Q: The target is prefoldin subunit alpha from Methanosarcina acetivorans.

Target sequence: MAEVSEEIRNLAARHQELQRQAEALRQEMGMIQTSISSCDQTIVTINELKAASEAGKPAETMVPVGFGSYVYAEVKNPDRIIVNLGAEFSAEETAEEAIETLNRRKEQLTKILEQMNASLTRLTQGMQTLEAEAAKLQPGQA

Starting nanobody, numbered sequentially along the chain: QWQLVESGGGLVQAGGSLRLSCTASGRVSPVTNTGWYRQTAGNEREWVAFILFDGGIYYADSVKGRFTISRDNAKNTVYLQMNSLKPEDTAVYYCARIDDILGGRGQTTYWGQGTPVTVSS

In silico complex, binder last:
């Protein structure tokens, strides 16, 4: 009884640690998914501005002026994009170069997300194994 | 949680070469950008070279063509190969890791202890 109770407590402690790791991993995965969506939306915006300009239409957008307020502006040159590269760096790229950079980032984030999914699966399987071990100890107590 | 350990600095004659290493222990975010800064006495740190999590590599104009940054993910190590060194490259070189969560805020920079590099005439 005392030895089985200690083993169950050890299994529960290990299960709780895996659950904590799984929750942290899901949170990181959510941030990565948001970043992928942001890359996609940026590419759509760049393409829309270029298409409007090439069609001779105003390439209009809303420009933030602070505190959630915007003004309408016409983009004079949609082929001059300031891309945030991370690590406090930015670069001026053409629309084609900017799209290539964003696609490269999206590809890497997708690979990272796949690796995180594989890790989450291993954590879930580990928790299921600990649950099965605990169940073996409880039914045998009767 | 993690530590940065720099190595490879020292004294070298102008025209010579050095290879700096920056190794991280512990777990590091897969979206971490890594690079090198340098600092001379009385001045702010200036960036030298960076390798981003997506594989992008960037150099300061003063070192282009002479320095090469590379990464070994299996060893959690980033290298800076410094060739054709000039007396102007004399500085303390710092490894930096910058966690950059795209679409969010809270960029955090982690610094190593620094490794001195002296290039003599």
């Amino acid at each position: 009884m005392a030895e089985v109770s200690e083993e169950i407590r050890n299994l529960a402690a290990r299960h709780q640690e895996l659950q904590r790791q799984a929750e942290a991993l899901r949170q990181e995965m959510g941030m990565i998914q948001t970043s992928i969506s942001s890359c996609d939306q940026t590419i759509v915006t760049i393409n829309e501005l270029k298409a409007a300009s090439e069609a001779g239409k105003p390439a209009e957008t809303m420009v933030p002026v602070g505190f959630g307020s915007y003004v309408y502006a016409e983009v004079k040159n949609p082929d001059r994009i300031i891309v945030n590269l991370g690590a406090e760096f930015s670069a001026e790229e053409t629309a084609e170069e900017a799209i290539e950079t964003l696609n490269r980032r999206k590809e890497q984030l997708t690979k990272i997300l796949e690796q995180m999914n594989a890790s989450l699966t291993r954590l879930t399987q580990g928790m299921q194994t600990l649950e099965a071990e605990a169940a073996k100890l409880q039914p045998g107590q009767a | 949680q993690w530590q940065l350990v720099e190595s490879g600095g020292g004294l070298v004659q102008a025209g010579g070469s050095l290879r700096l290493s920056c190794t991280a222990s512990g777990r590091v975010s897969p979206v971490t950008n890594t690079g090198w800064y340098r600092q001379t006495a009385g001045n702010e740190r200036e960036w030298v070279a960076f390798i981003l999590f997506d594989g992008g590599i960037y150099y300061a104009d003063s070192v282009k063509g002479r320095f090469t940054i590379s990464r070994d993910n299996a060893k959690n190590t980033v290298y800076l190969q410094m060739n054709s060194l000039k007396p102007e490259d004399t500085a303390v070189y710092y490894c930096a890791r910058i966690d950059d969560i795209l679409g969010g805020r809270g960029q955090t920079t982690y610094w190593g202890q620094g490794t001195p590099v002296t290039v003599s005439s």

A: All structures and effects on binding here are computed, so they are presumably sensible estimates, but none is a measurement.

Q: The first variant is Gly106→Asp in the binder's CDR3, where the glycine has no stable contact with the target. What happens?

A: The mutation is predicted to be harmless but no help, so the starting design remains the reference, the best design so far. The aspartate finds no lasting partner either, which probably explains the indifference.

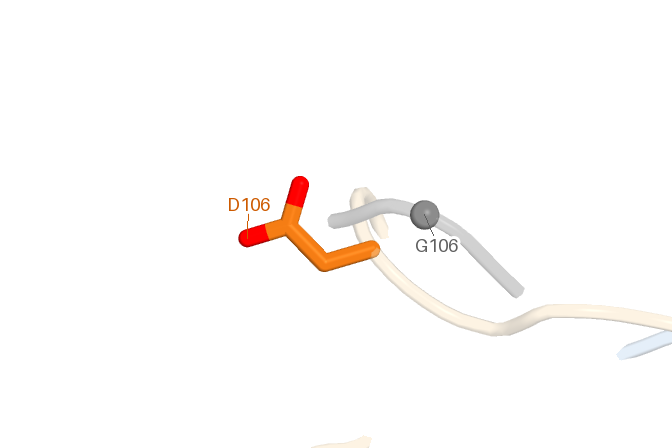
Gly106→Asp, with the old residue gray and the new one orange; target residues, blue in close-ups, are too distant to appear here. Here and below, any dashes link polar atoms that lie close in one sampled model; the text counts only contacts that most of the models share.

Q: In CDR2, Phe53 lies against the target's Arg105, Gln108 and Leu109. How does Phe53→Ile fare?

A: It comes out behind in the prediction, and Phe53 stays. The variant cannot be placed on the target reliably, so its contacts are unknown. Possibly the broad ring covers this stretch of helix in a way the smaller, branched isoleucine cannot.

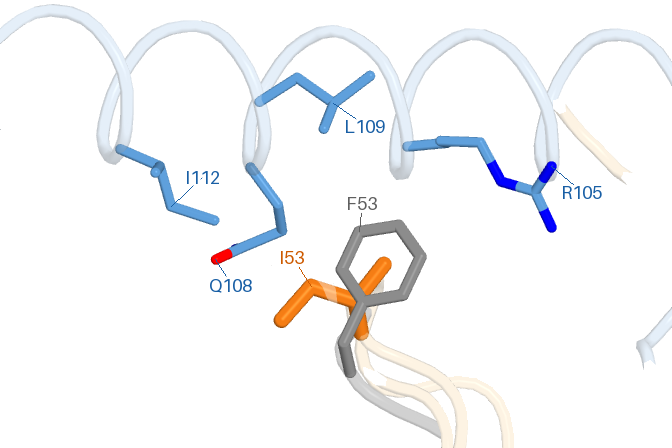
Phe53→Ile, with target residues Arg105, Gln108, Leu109 and Ile112.

Q: Its neighbor Leu52 touches the target's Leu85. What about Leu52→Thr?

A: This variant comes out far ahead in the prediction and becomes the reference. Thr52 still touches Leu85, whose backbone now takes a hydrogen bond from binder Asn33. Binder Val31 and Tyr37 reach target Leu109 and Ala87, respectively, although binder Asp54 loses its salt bridge to target Arg105. The smaller side chain may let the surrounding residues settle better against the target's strand.

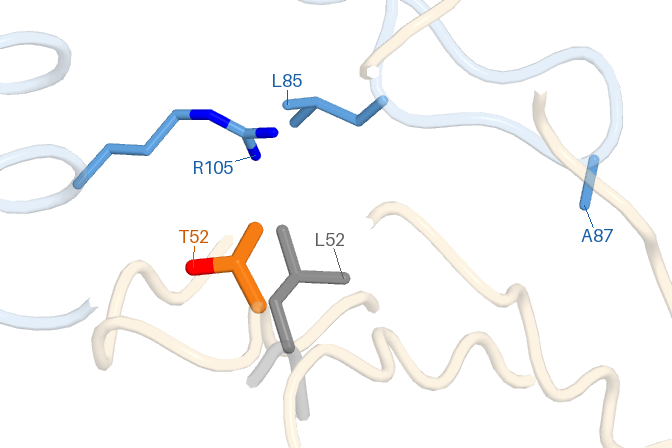
Leu52→Thr, with target residues Leu85, Ala87 and Arg105.

Q: Ile98 in CDR3 rests on the target's Gly86 and Ala87. What does Ile98→Thr do?

A: The prediction is that it is probably harmful, so Ile98 is kept. Threonine forms a hydrogen bond to the backbone of Ala87, but the contacts just gained by binder Val31 and Tyr37 disappear. The polar bond may not repay the loss of a nonpolar fit.

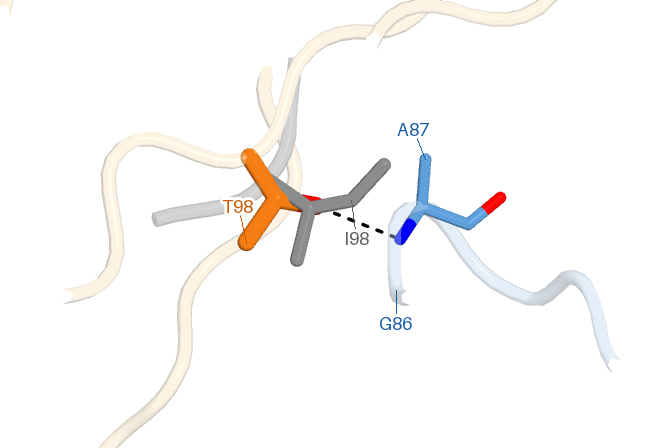
Ile98→Thr, beside the target's Gly86 and Ala87.

Q: Asp54 in CDR2 now touches target Arg104, Arg105 and Gln108, with a salt bridge and a backbone hydrogen bond to Arg104. And Asp54→Trp?

A: It is predicted to be helpful and joins Thr52 in the reference. Tryptophan gives up the salt bridge, keeps the other contacts, and extends to target Leu85 and Thr101. Arginine and glutamine offer hydrocarbon stems and flat ends for a ring to lie against, and that coverage seems to be worth more here than the charge pair.

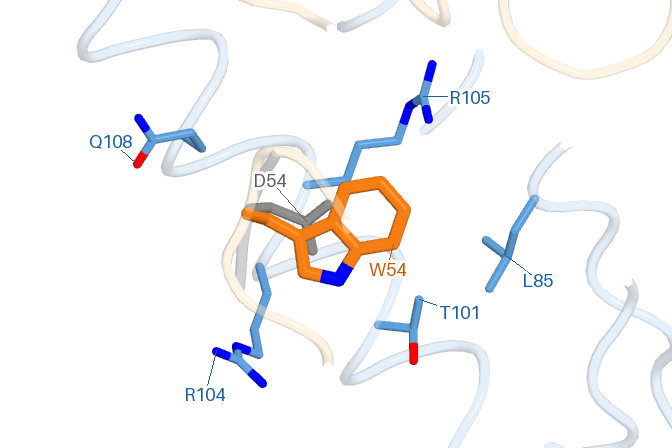
Asp54→Trp, among target residues Leu85, Thr101, Arg104, Arg105 and Gln108.

Q: Ala96 in CDR3 only grazes the target's Ala87. How does Ala96→Tyr compare?

A: It is predicted to be harmful and is dropped. Tyrosine makes fuller contact with Ala87, but binder Tyr37 loses its place there, and binder Asn33 loses its hydrogen bond to target Leu85. The added bulk likely displaces neighbors around this target loop.

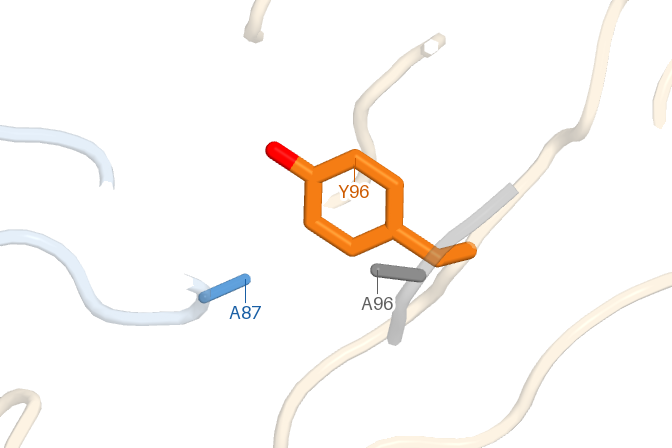
Ala96→Tyr, beside the target's Ala87.

Q: Thr109 in CDR3 also touches target Ala87. What comes of Thr109→Ile?

A: The prediction puts it level with the reference, which keeps Thr109. Isoleucine makes the same contact, while others come and go nearby. The two side chains are similarly branched, and the hydroxyl appears dispensable.

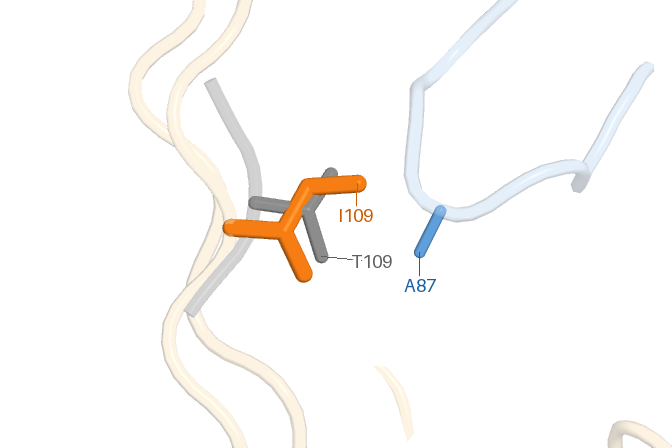
Thr109→Ile, with target residue Ala87.

Q: Ile101 in CDR3 sits against target Met31 and Ile32 and has a backbone hydrogen bond to Ser35 on the same helix. What about Ile101→Leu?

A: It comes out slightly behind in the prediction, so Ile101 stays. Leucine retains those contacts and adds a backbone hydrogen bond to target Arg105, but binder Val31, Leu102 and Thr109 lose their respective contacts with target Leu109, Met31 and Ala87. Moving the side chain's branch point may shift the fit a little.

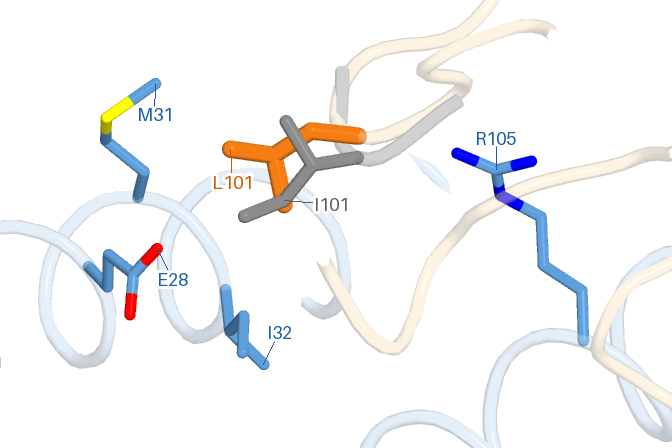
Ile101→Leu, with target residues Glu28, Met31, Ile32 and Arg105.

Q: Gly55 in CDR2 just brushes the target's Arg104. What is the effect of Gly55→Trp?

A: It is predicted to be harmless, with no real gain, and the reference stands. Despite its size, the tryptophan only skims target Gln108, which suggests that it points mostly into solvent.

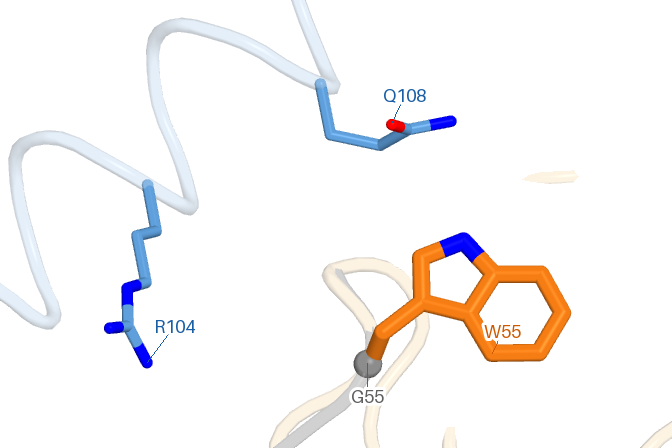
Gly55→Trp, with the target's Arg104 and Gln108.

Q: In CDR1, Pro30 contacts target Ile112. How does Pro30→Trp do?

A: It comes out about even in the prediction, and Pro30 remains. Tryptophan keeps Ile112 and also reaches target Gln115 and Met116. The contacts do not explain why this wider coverage brings no advantage.

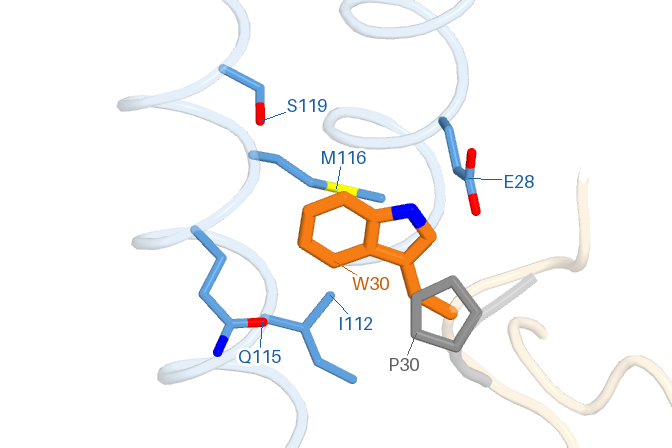
Pro30→Trp, with target residues Glu28, Ile112, Gln115, Met116 and Ser119.

Q: Next to it, binder Val31 touches target Leu109 and Ile112. What does Val31→Ile do?

A: It is predicted to be slightly helpful and enters the reference alongside Thr52 and Trp54. Isoleucine holds those contacts and adds target Ile32, though the salt bridge from binder Arg27 to target Glu28 is lost. The extra carbon plausibly fills a little space in this hydrophobic patch between helices.

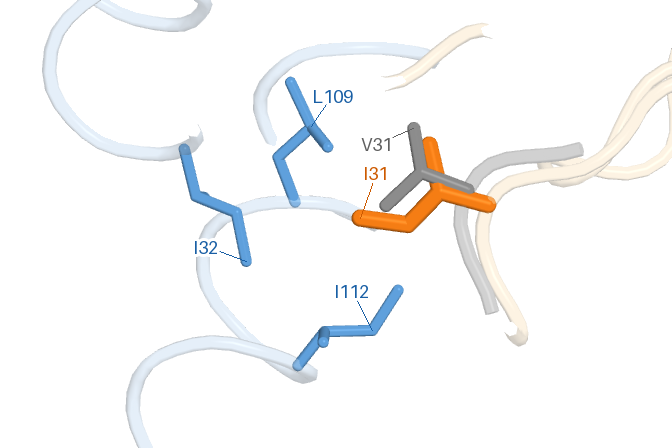
Val31→Ile, among the target's Ile32, Leu109 and Ile112.

Q: Leu102 in CDR3 leans on target Met31. And Leu102→Trp?

A: That variant falls behind in the prediction, so Leu102 is retained. Tryptophan still touches only Met31, while binder Ile31 loses target Ile112 and binder Trp111 loses target Ala87. The larger ring may disturb the binder's seating without finding a new partner.

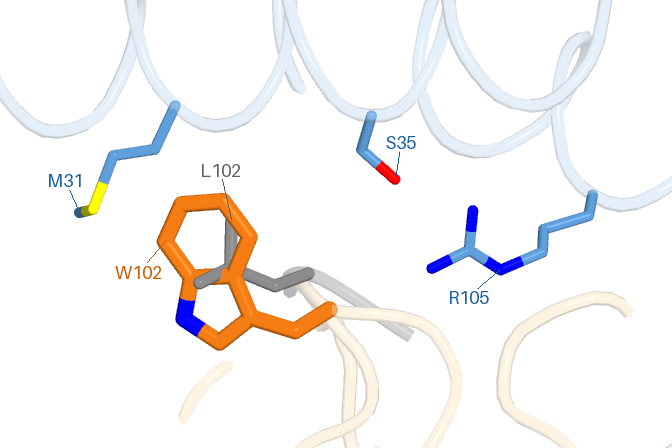
Leu102→Trp, with target residues Met31, Ser35 and Arg105.

Q: Trp54 in CDR2 covers target Leu85, Thr101, Arg104, Arg105 and Gln108. What happens with the reversal, Trp54→Asp?

A: It is predicted to be harmful, and Trp54 stays. Aspartate restores the salt bridge to Arg104 but no longer reaches Leu85 or Thr101. The swap now points the same way in both directions, supporting the idea that this position favors aromatic surface over negative charge.

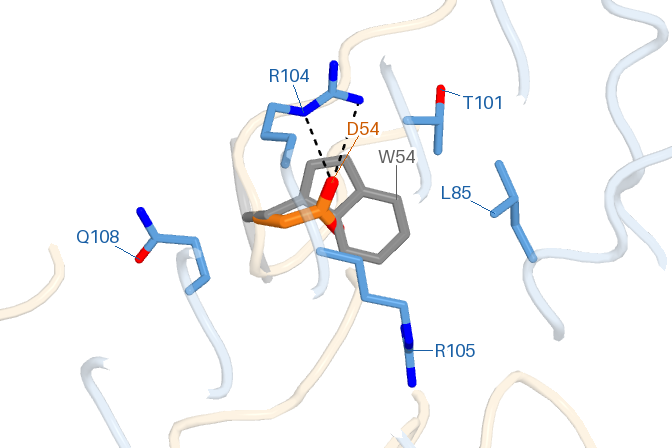
Trp54→Asp, with the target's Leu85, Thr101, Arg104, Arg105 and Gln108.

Q: Binder Ile101 touches target Met31 and Ile32, and now has backbone hydrogen bonds to target Ser35 and Arg105. How does Ile101→Gly fare?

A: It comes out behind in the prediction and is not kept. Glycine makes no persistent contact, and binder Ile31 also loses its hold on target Ile32, Leu109 and Ile112. The side chain of Ile101 probably anchors CDR3 and supports CDR1, and glycine's flexibility may add to the cost of removing it.

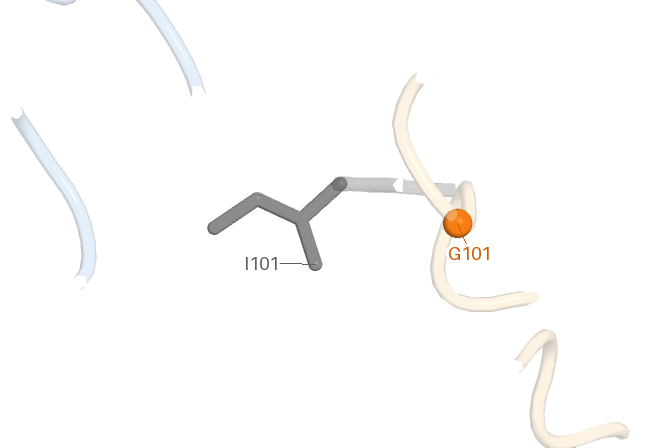
Ile101→Gly, with the old binder laid onto the new pose and no target residue near enough to draw.

Q: Which design is best overall?

A: The one carrying Leu52→Thr, Asp54→Trp and Val31→Ile. It comes out far ahead of the start in the prediction, and its interface is modelled with confidence.

Final sequence: QWQLVESGGGLVQAGGSLRLSCTASGRVSPITNTGWYRQTAGNEREWVAFITFWGGIYYADSVKGRFTISRDNAKNTVYLQMNSLKPEDTAVYYCARIDDILGGRGQTTYWGQGTPVTVSS

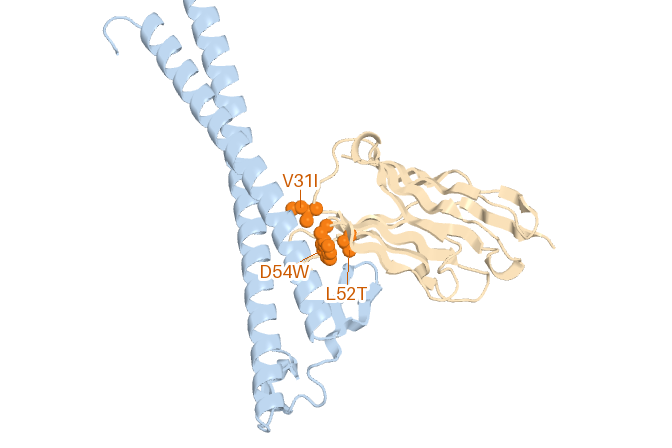
The final complex, with the target pale blue, the binder pale orange, and the changed side chains Ile31, Thr52 and Trp54 as orange spheres.

Q: What does this target want from a binder?

A: The predictions favor aromatic side chains at binder positions 53 and 54, spread over the target helix around Arg105 and Gln108. On the hydrophobic patch formed by target Met31, Ile32, Leu109 and Ile112, they favor aliphatic ones: isoleucine at binder positions 31 and 101, and leucine at 102.

Along the target's strand and loop from Leu85 to Ala87, fit seems to matter more than bulk. Threonine at binder position 52 gives the largest predicted gain, position 96 does better small, and 98 probably does better nonpolar. In the final model, binder Asn33 and Tyr37 form hydrogen bonds to this stretch of backbone, while binder Trp47, Phe50 and Tyr58 meet target Phe89, though no variant tests those positions.

The predictions argue against shrinking binder Phe53, stripping the side chain from Ile101, putting large rings at 96 or 102, and trading Trp54 for a salt bridge. The mutations tried at binder positions 30, 55, 106 and 109 are tolerated but bring no predicted benefit.